Mutating a nanobody against a DUF1971 protein

The target is a DUF1971 domain-containing protein from Alphaproteobacteria.

Target sequence: MPRWPEGLVAYRRSPEFTEDTIPGGLLKAHATKPGVWAKLHVLAGSLRFRDLQNGEELLLSEGVHPQIFPASLHEVEPCGPIRFFVEFYKPQ

Starting nanobody, numbered sequentially along its chain: QVQLVESGGGVVQAGGSLRLSCAASGSLSDDEIVAWYRQAPGNVRRLVAAIILIGDITNYEDSVRGRFTISRDNAENTVSLQMNSLKPEDTAIYYCNVSPLIDDDFPDDDSWGQGTQVTVSS

Folding the sequences together gives this model.
Amino acid sequence: MPRWPEGLVAYRRSPEFTEDTIPGGLLKAHATKPGVWAKLHVLAGSLRFRDLQNGEELLLSEGVHPQIFPASLHEVEPCGPIRFFVEFYKPQ
Amino acid sequence: QVQLVESGGGVVQAGGSLRLSCAASGSLSDDEIVAWYRQAPGNVRRLVAAIILIGDITNYEDSVRGRFTISRDNAENTVSLQMNSLKPEDTAIYYCNVSPLIDDDFPDDDSWGQGTQVTVSS
């Protein structure tokens, strides 16, 4: 299991998304560029997270922040009304 | 806007092979993902295979792993899906799609072509 590196710094936060505003690219297989880590921040509701690399699925709720590693295929699916944002990280 | 055209579908006996091709109207970039999806009648469109072009990182849905191979041909500006040991449950319309890798921007629109039909008879 890869682990979150020491010294990563947040450099960008996405807009807040809902089930009506989520970018279509997140609903299909997607990944971050090499050198880009991310976390999902659910503020309300539930978001299904599918780790396509490992074949695993998580149901995310408020306070759950899966660690997204560079170039790792995943997708998300709203489970009804949702509010969330994405926070991007890179090495210092 | 890059246009994608799927080809290579057809009718084949179980155990046979087909090679699907996804041709792009513009240059494919190393910072993109190309993926094949399929949709059987009465079902939702589901991922079959994907390739992250930088590093040729591939992923396969479990039921096709070991039978299907996704690959890039830079000279032809295409991505192909080699399908071996085909089964009747592989019958579907197959679609290809391209999207950028994410670093600080989110593409919010996808377009899908008409796809290419694959029919596997017993």

All structures and binding changes here come from a computational model's assessment of each variant, and none is measured.

1. Mutating the binder with I33Y and F106I makes predicted affinity fall sharply. In the starting design, I33 of CDR1 lies against target H30, A31 and L73, while F106 of CDR3 fills a mostly hydrophobic pocket formed by target S14, F17, P23, L26, V86 and F88. The variant cannot be placed reliably, so its contacts are unknown and neither mutation can be blamed alone. The starting design remains the reference, the best design so far and the basis for the next round.

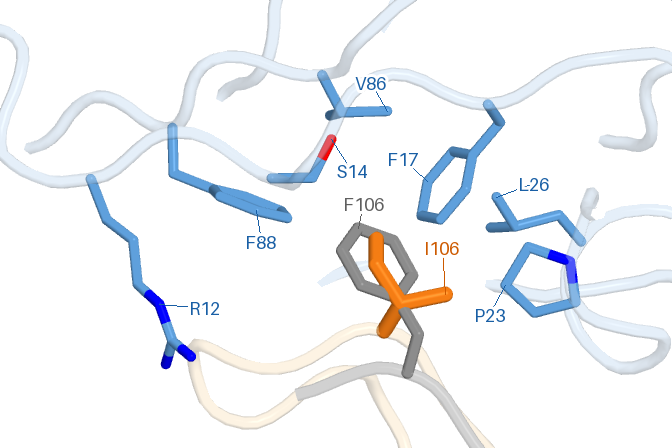
F106I beside target F17, P23, L26 and F88, with the old side chain gray, the new one orange and target residues blue. These views use one predicted model apiece and draw its polar contacts as dashes; the discussion ignores those that don't recur across predictions.

2. The CDR3 mutation I102Y is predicted to destabilize the complex and is dropped. Isoleucine touches target H30, T32 and F88, and its backbone hydrogen-bonds to that of target A31 and K33. Tyrosine keeps this backbone pairing but packs only against H30, and binder D31 loses its salt bridge to target K33. The site probably suits a compact aliphatic group better than a long aromatic one.

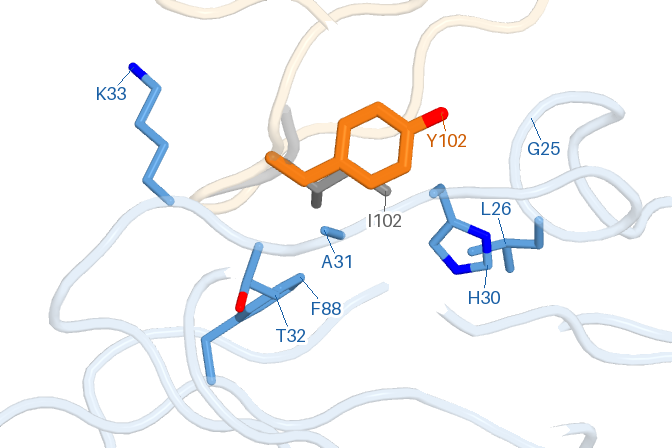
I102Y with target H30, A31, T32, K33 and F88.

3. With D104E, also in CDR3, predicted affinity rises, and the variant becomes the reference. Both residues rest against target R12 and hydrogen-bond to it through their backbone, so the contacts do not explain the gain. Glutamate's extra methylene may let the negative charge sit more comfortably near the arginine.

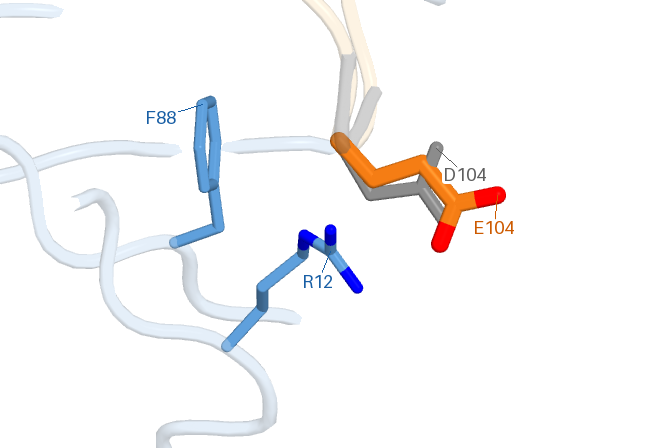
D104E next to target R12 and F88.

4. S99Q in CDR3 leaves predicted affinity about the same and is not kept. Serine only grazes target K28 and A29, whereas glutamine hydrogen-bonds to the backbone of target G25 and A29 and lies against G25 and K28. Binder D109 and W112 gain contacts with K28, but binder N97 loses its hydrogen bond there. New polar contacts may merely repay the cost of displacing water and earlier partners.

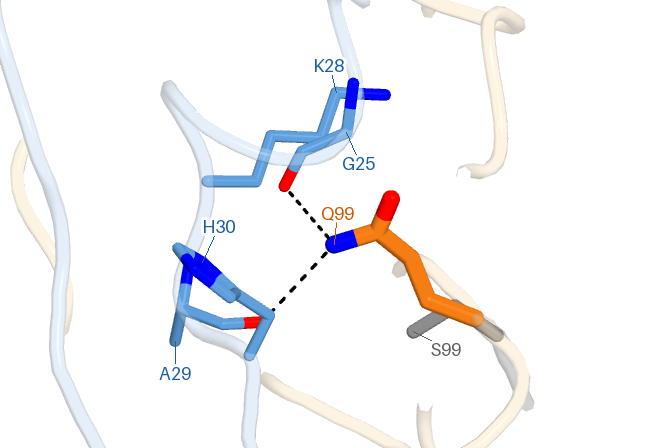
S99Q alongside target G25, K28, A29 and H30.

5. The CDR3 pair S99D and D109Q underperforms in silico, so the reference stands. D99 forms a salt bridge with target K28, and binder W112 also comes against that lysine. However, D109 already bridges to K28 in the reference and touches target G24, while Q109 holds no lasting contact. Relocating the acid may be a poor trade, although this round does not separate the two mutations.

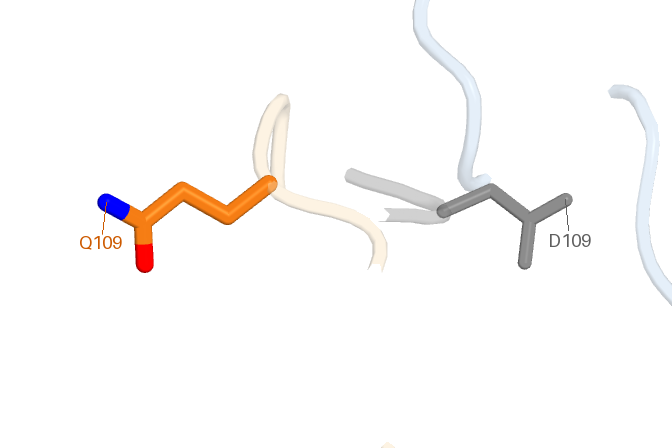
D109Q, with the old binder laid onto the new pose and no target residue near enough to draw.

6. A binder carrying N59W in CDR2 is predicted to bind more tightly, and the mutation joins D104E in the reference. Like asparagine, tryptophan hydrogen-bonds to the backbone of target L52 and contacts target L52 and L73. The partners are unchanged, but the indole ring plausibly covers these leucines with more nonpolar surface while still offering a hydrogen-bond donor.

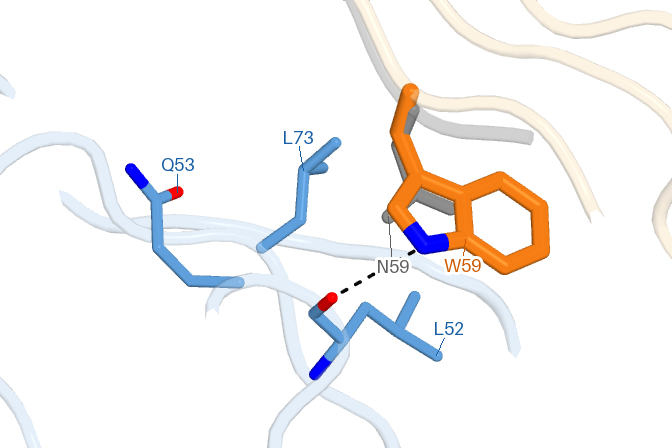
N59W with target L52, Q53 and L73.

7. Together, L101Y and I102N in CDR3 are predicted to destabilize the complex severely, and both are discarded. Y101 retains leucine's contacts with target A31, T32 and K33. N102 only brushes A31, giving up the backbone pairing and the packing against target H30 and F88. Among other shifts, binder D103 loses its salt bridge to target K33. A polar residue at 102 looks the likelier cause, though it is not tested alone.

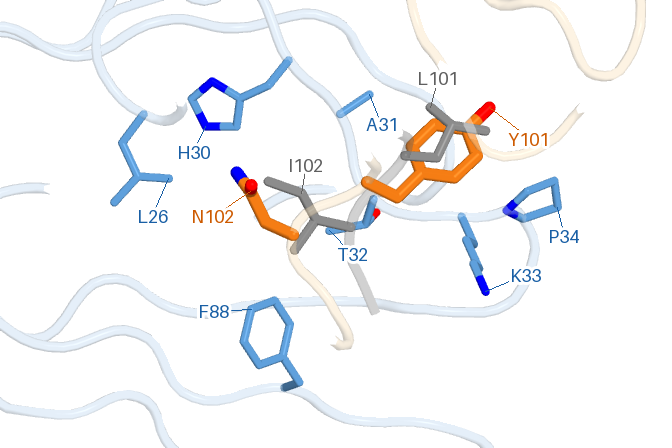
L101Y and I102N among target H30, A31, T32, K33 and F88.

8. F106L performs about as well as the reference in silico, and phenylalanine stays. Leucine still reaches target F17, P23, L26 and F88, but no longer S14 or V86. Elsewhere, binder W59 loses target L73, and the backbone of binder D109 gains a hydrogen bond to target K28. The pocket appears to accept a hydrophobic side chain without requiring a ring.

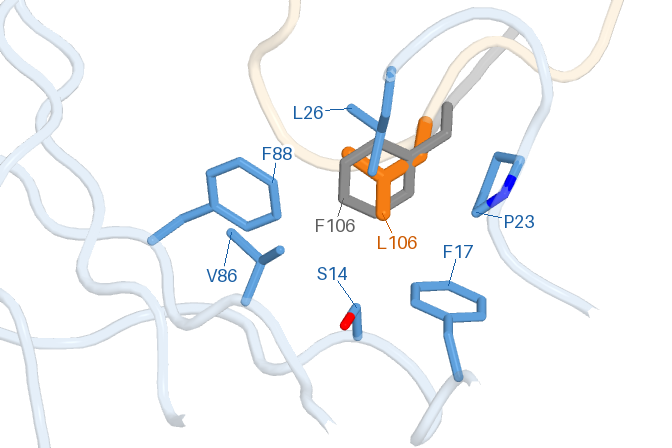
F106L amid target S14, F17, P23, L26, V86 and F88.

9. Predicted affinity hardly moves with D103N in CDR3, which is not carried forward. The neutral amide gives up the salt bridge to target K33 but preserves the packing against it and the backbone hydrogen bond to target Y11. That charge pair seems to add little by itself, as is common where water competes for both partners.

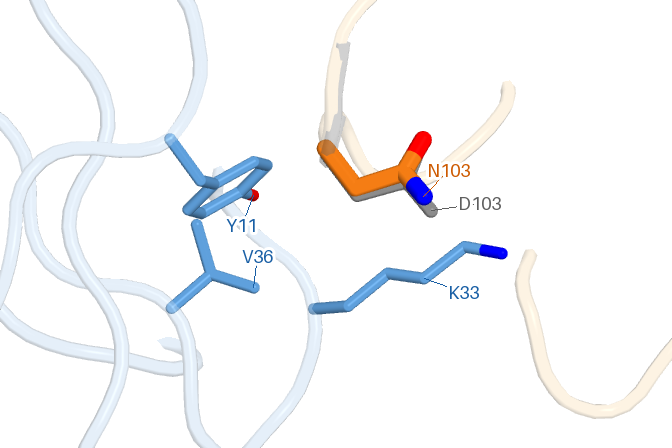
D103N near target Y11, K33 and V36.

10. The reversion E104D makes predicted affinity fall, so glutamate is retained. In the current reference, E104 simply lies against target R12. Aspartate does the same and adds a hydrogen bond from its backbone, so the contacts again fail to explain the result. The preference for the longer acid nevertheless agrees with round 3.

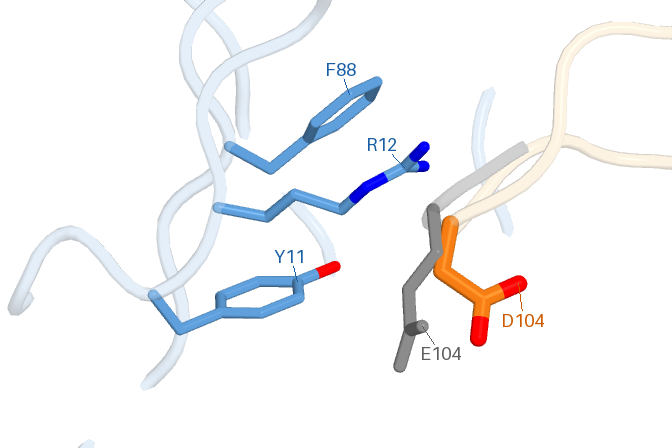
E104D beside target Y11, R12 and F88.

11. I57Y in CDR2 makes no appreciable difference to predicted binding and is set aside. Isoleucine makes only glancing contact with target A71, while the longer tyrosine reaches target Q53. This position probably lies at the rim of the interface, where an added contact buries little surface.

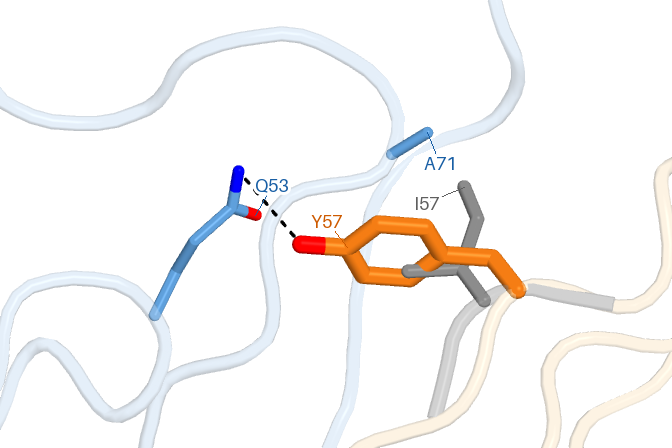
I57Y with target Q53 and A71.

12. With P107F in CDR3, the nanobody is predicted to bind more weakly, and proline stays. Proline sits against target G25, whereas phenylalanine turns to target F17 and P23, part of the pocket used by binder F106. Binder E104 gains contacts with target Y11 and F88, but binder D103 loses its hydrogen bond to Y11. Replacing the rigid proline may disturb the loop by more than the new packing repays.

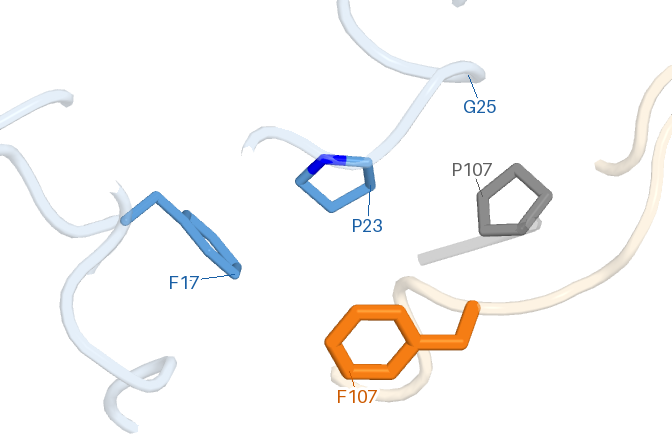
P107F near target F17, P23 and G25.

13. Combining I52A in CDR2 with V98T in CDR3 causes a steep fall in predicted affinity, and neither is kept. Alanine loses isoleucine's contacts with target A71 and L73. T98 hydrogen-bonds through its backbone to target K28, where valine has no stable contact. Binder D31 loses its salt bridge to target K33, binder I54 leaves target P34, and binder R46 approaches the similarly charged target R50. Lost hydrophobic support at 52 may shift the binder, but V98T could also contribute.

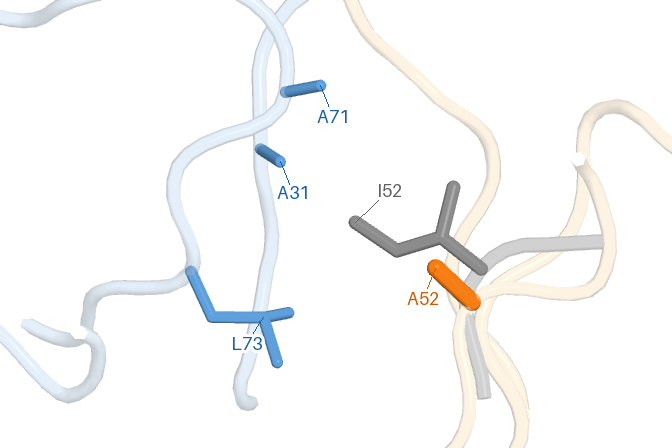
I52A facing target A31, A71 and L73.

14. I102L roughly matches the reference in silico and is not adopted. Leucine reproduces both the packing against target H30 and F88 and the backbone pairing with target A31 and K33. Set beside the tyrosine and asparagine variants, this suggests that size and aliphatic character matter more here than where the side chain branches.

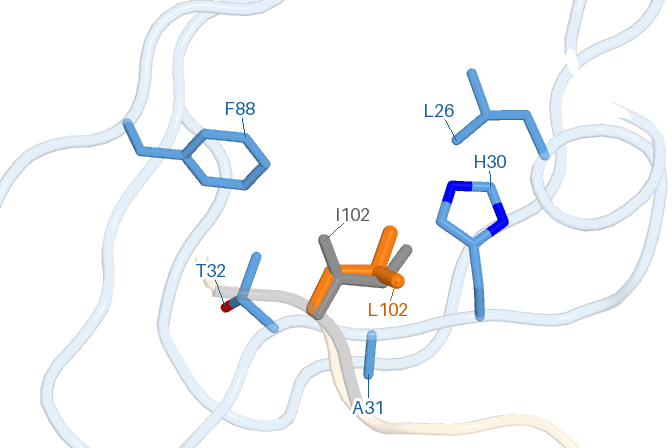
I102L with target L26, H30, A31, T32 and F88.

15. I54V in CDR2 and S99K in CDR3 are together predicted to stabilize the complex, and both enter the reference. Valine maintains isoleucine's contact with target P34. Where serine scarcely reaches target K28, lysine hydrogen-bonds to the backbone of target A29 and lies along target H30. Glutamine also bonded to A29 without benefit in round 4, so the H30 contact may be the difference, although a contribution from V54 cannot be excluded.

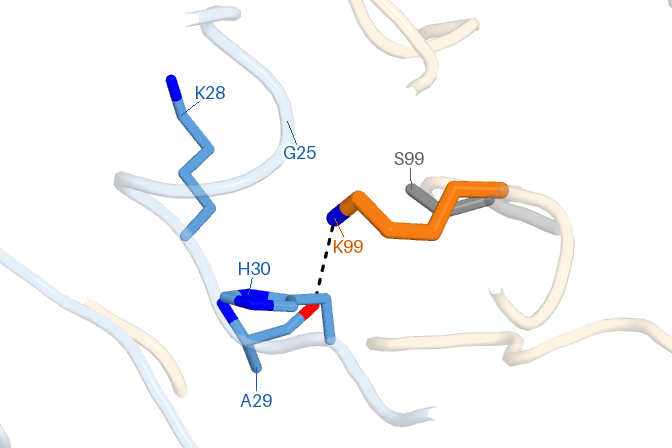
S99K alongside target G25, K28, A29 and H30.

16. The CDR3 mutation L101T underperforms in silico and is rejected. Threonine touches the same target residues as leucine, A31, T32 and K33, but presents less nonpolar surface. Binder D31 no longer packs against K33, and binder D103 loses its salt bridge to it, while binder L47 and P107 gain contacts elsewhere. Since that bridge seemed dispensable in round 9, poorer packing around K33 is the more plausible explanation.

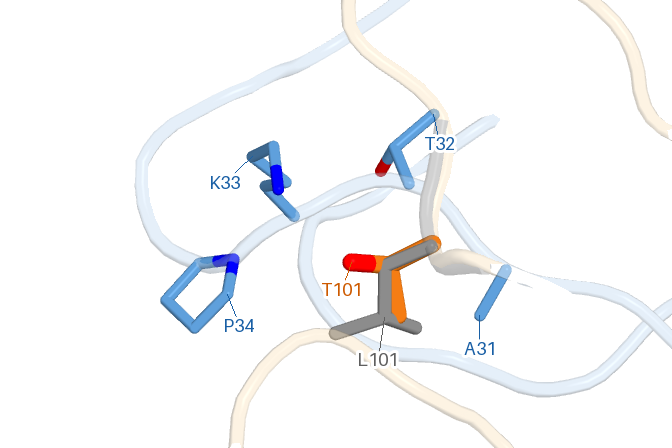
L101T beside target A31, T32, K33 and P34.

17. When I102Y is made in the current reference, predicted affinity falls sharply, and isoleucine is retained. I102 contacts target H30, T32 and F88 and pairs with the target backbone at A31 and K33. The tyrosine variant yields no trustworthy pose, so its contacts cannot be read. The direction matches round 2, again suggesting that the ring fits poorly.

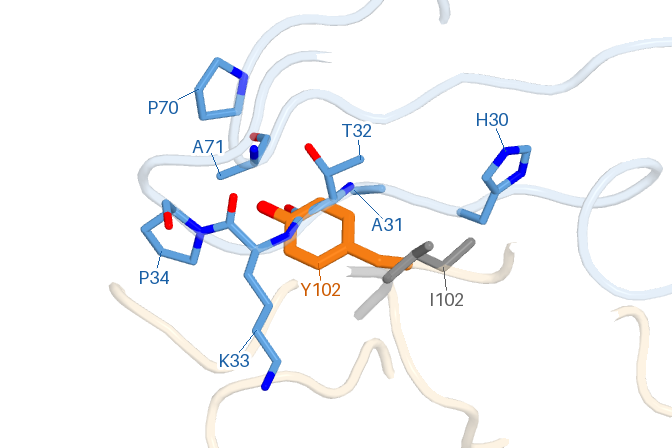
I102Y, with the variant laid onto the earlier design's pose, near target H30, A31, T32, K33 and P34.

The best design overall is the reference from round 15. It carries I54V, N59W, S99K and D104E, has a confidently modelled interface, and is predicted to bind far more tightly than the starting nanobody.

Final sequence: QVQLVESGGGVVQAGGSLRLSCAASGSLSDDEIVAWYRQAPGNVRRLVAAIILVGDITWYEDSVRGRFTISRDNAENTVSLQMNSLKPEDTAIYYCNVKPLIDEDFPDDDSWGQGTQVTVSS

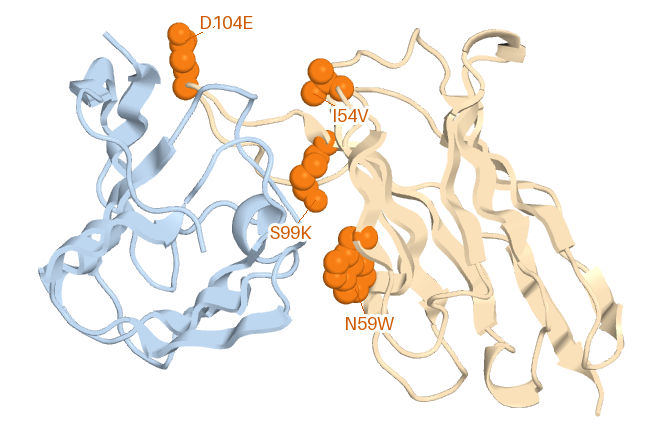
The whole final complex, with the target pale blue, the binder pale orange and side chains that differ from the start as orange spheres.

Against this target, the predictions favor a binder whose CDR3 pairs with the target backbone at A31 and K33 and covers the hydrophobic surface around target F88. That calls for isoleucine or leucine at binder position 102, leucine rather than threonine at 101, and phenylalanine or leucine at 106. Glutamate is preferred to aspartate at 104, beside target R12, while 103 accepts either aspartate or asparagine.

Outside CDR3, the favored binder covers target L73 and its neighbors with isoleucines at 33 and 52 and tryptophan at 59, although the isoleucines are only ever changed in double mutants. Lysine at 99, reaching target A29 and H30, is favored in combination with valine at 54, against target P34.

The predictions argue against tyrosine at binder position 102 and phenylalanine in place of P107, and against the pairs I33Y with F106I, S99D with D109Q, L101Y with I102N, and I52A with V98T. Extra contacts alone, such as those of binder Q99 or Y57, bring no predicted gain, so the fit of each side chain to its site appears to be the better guide.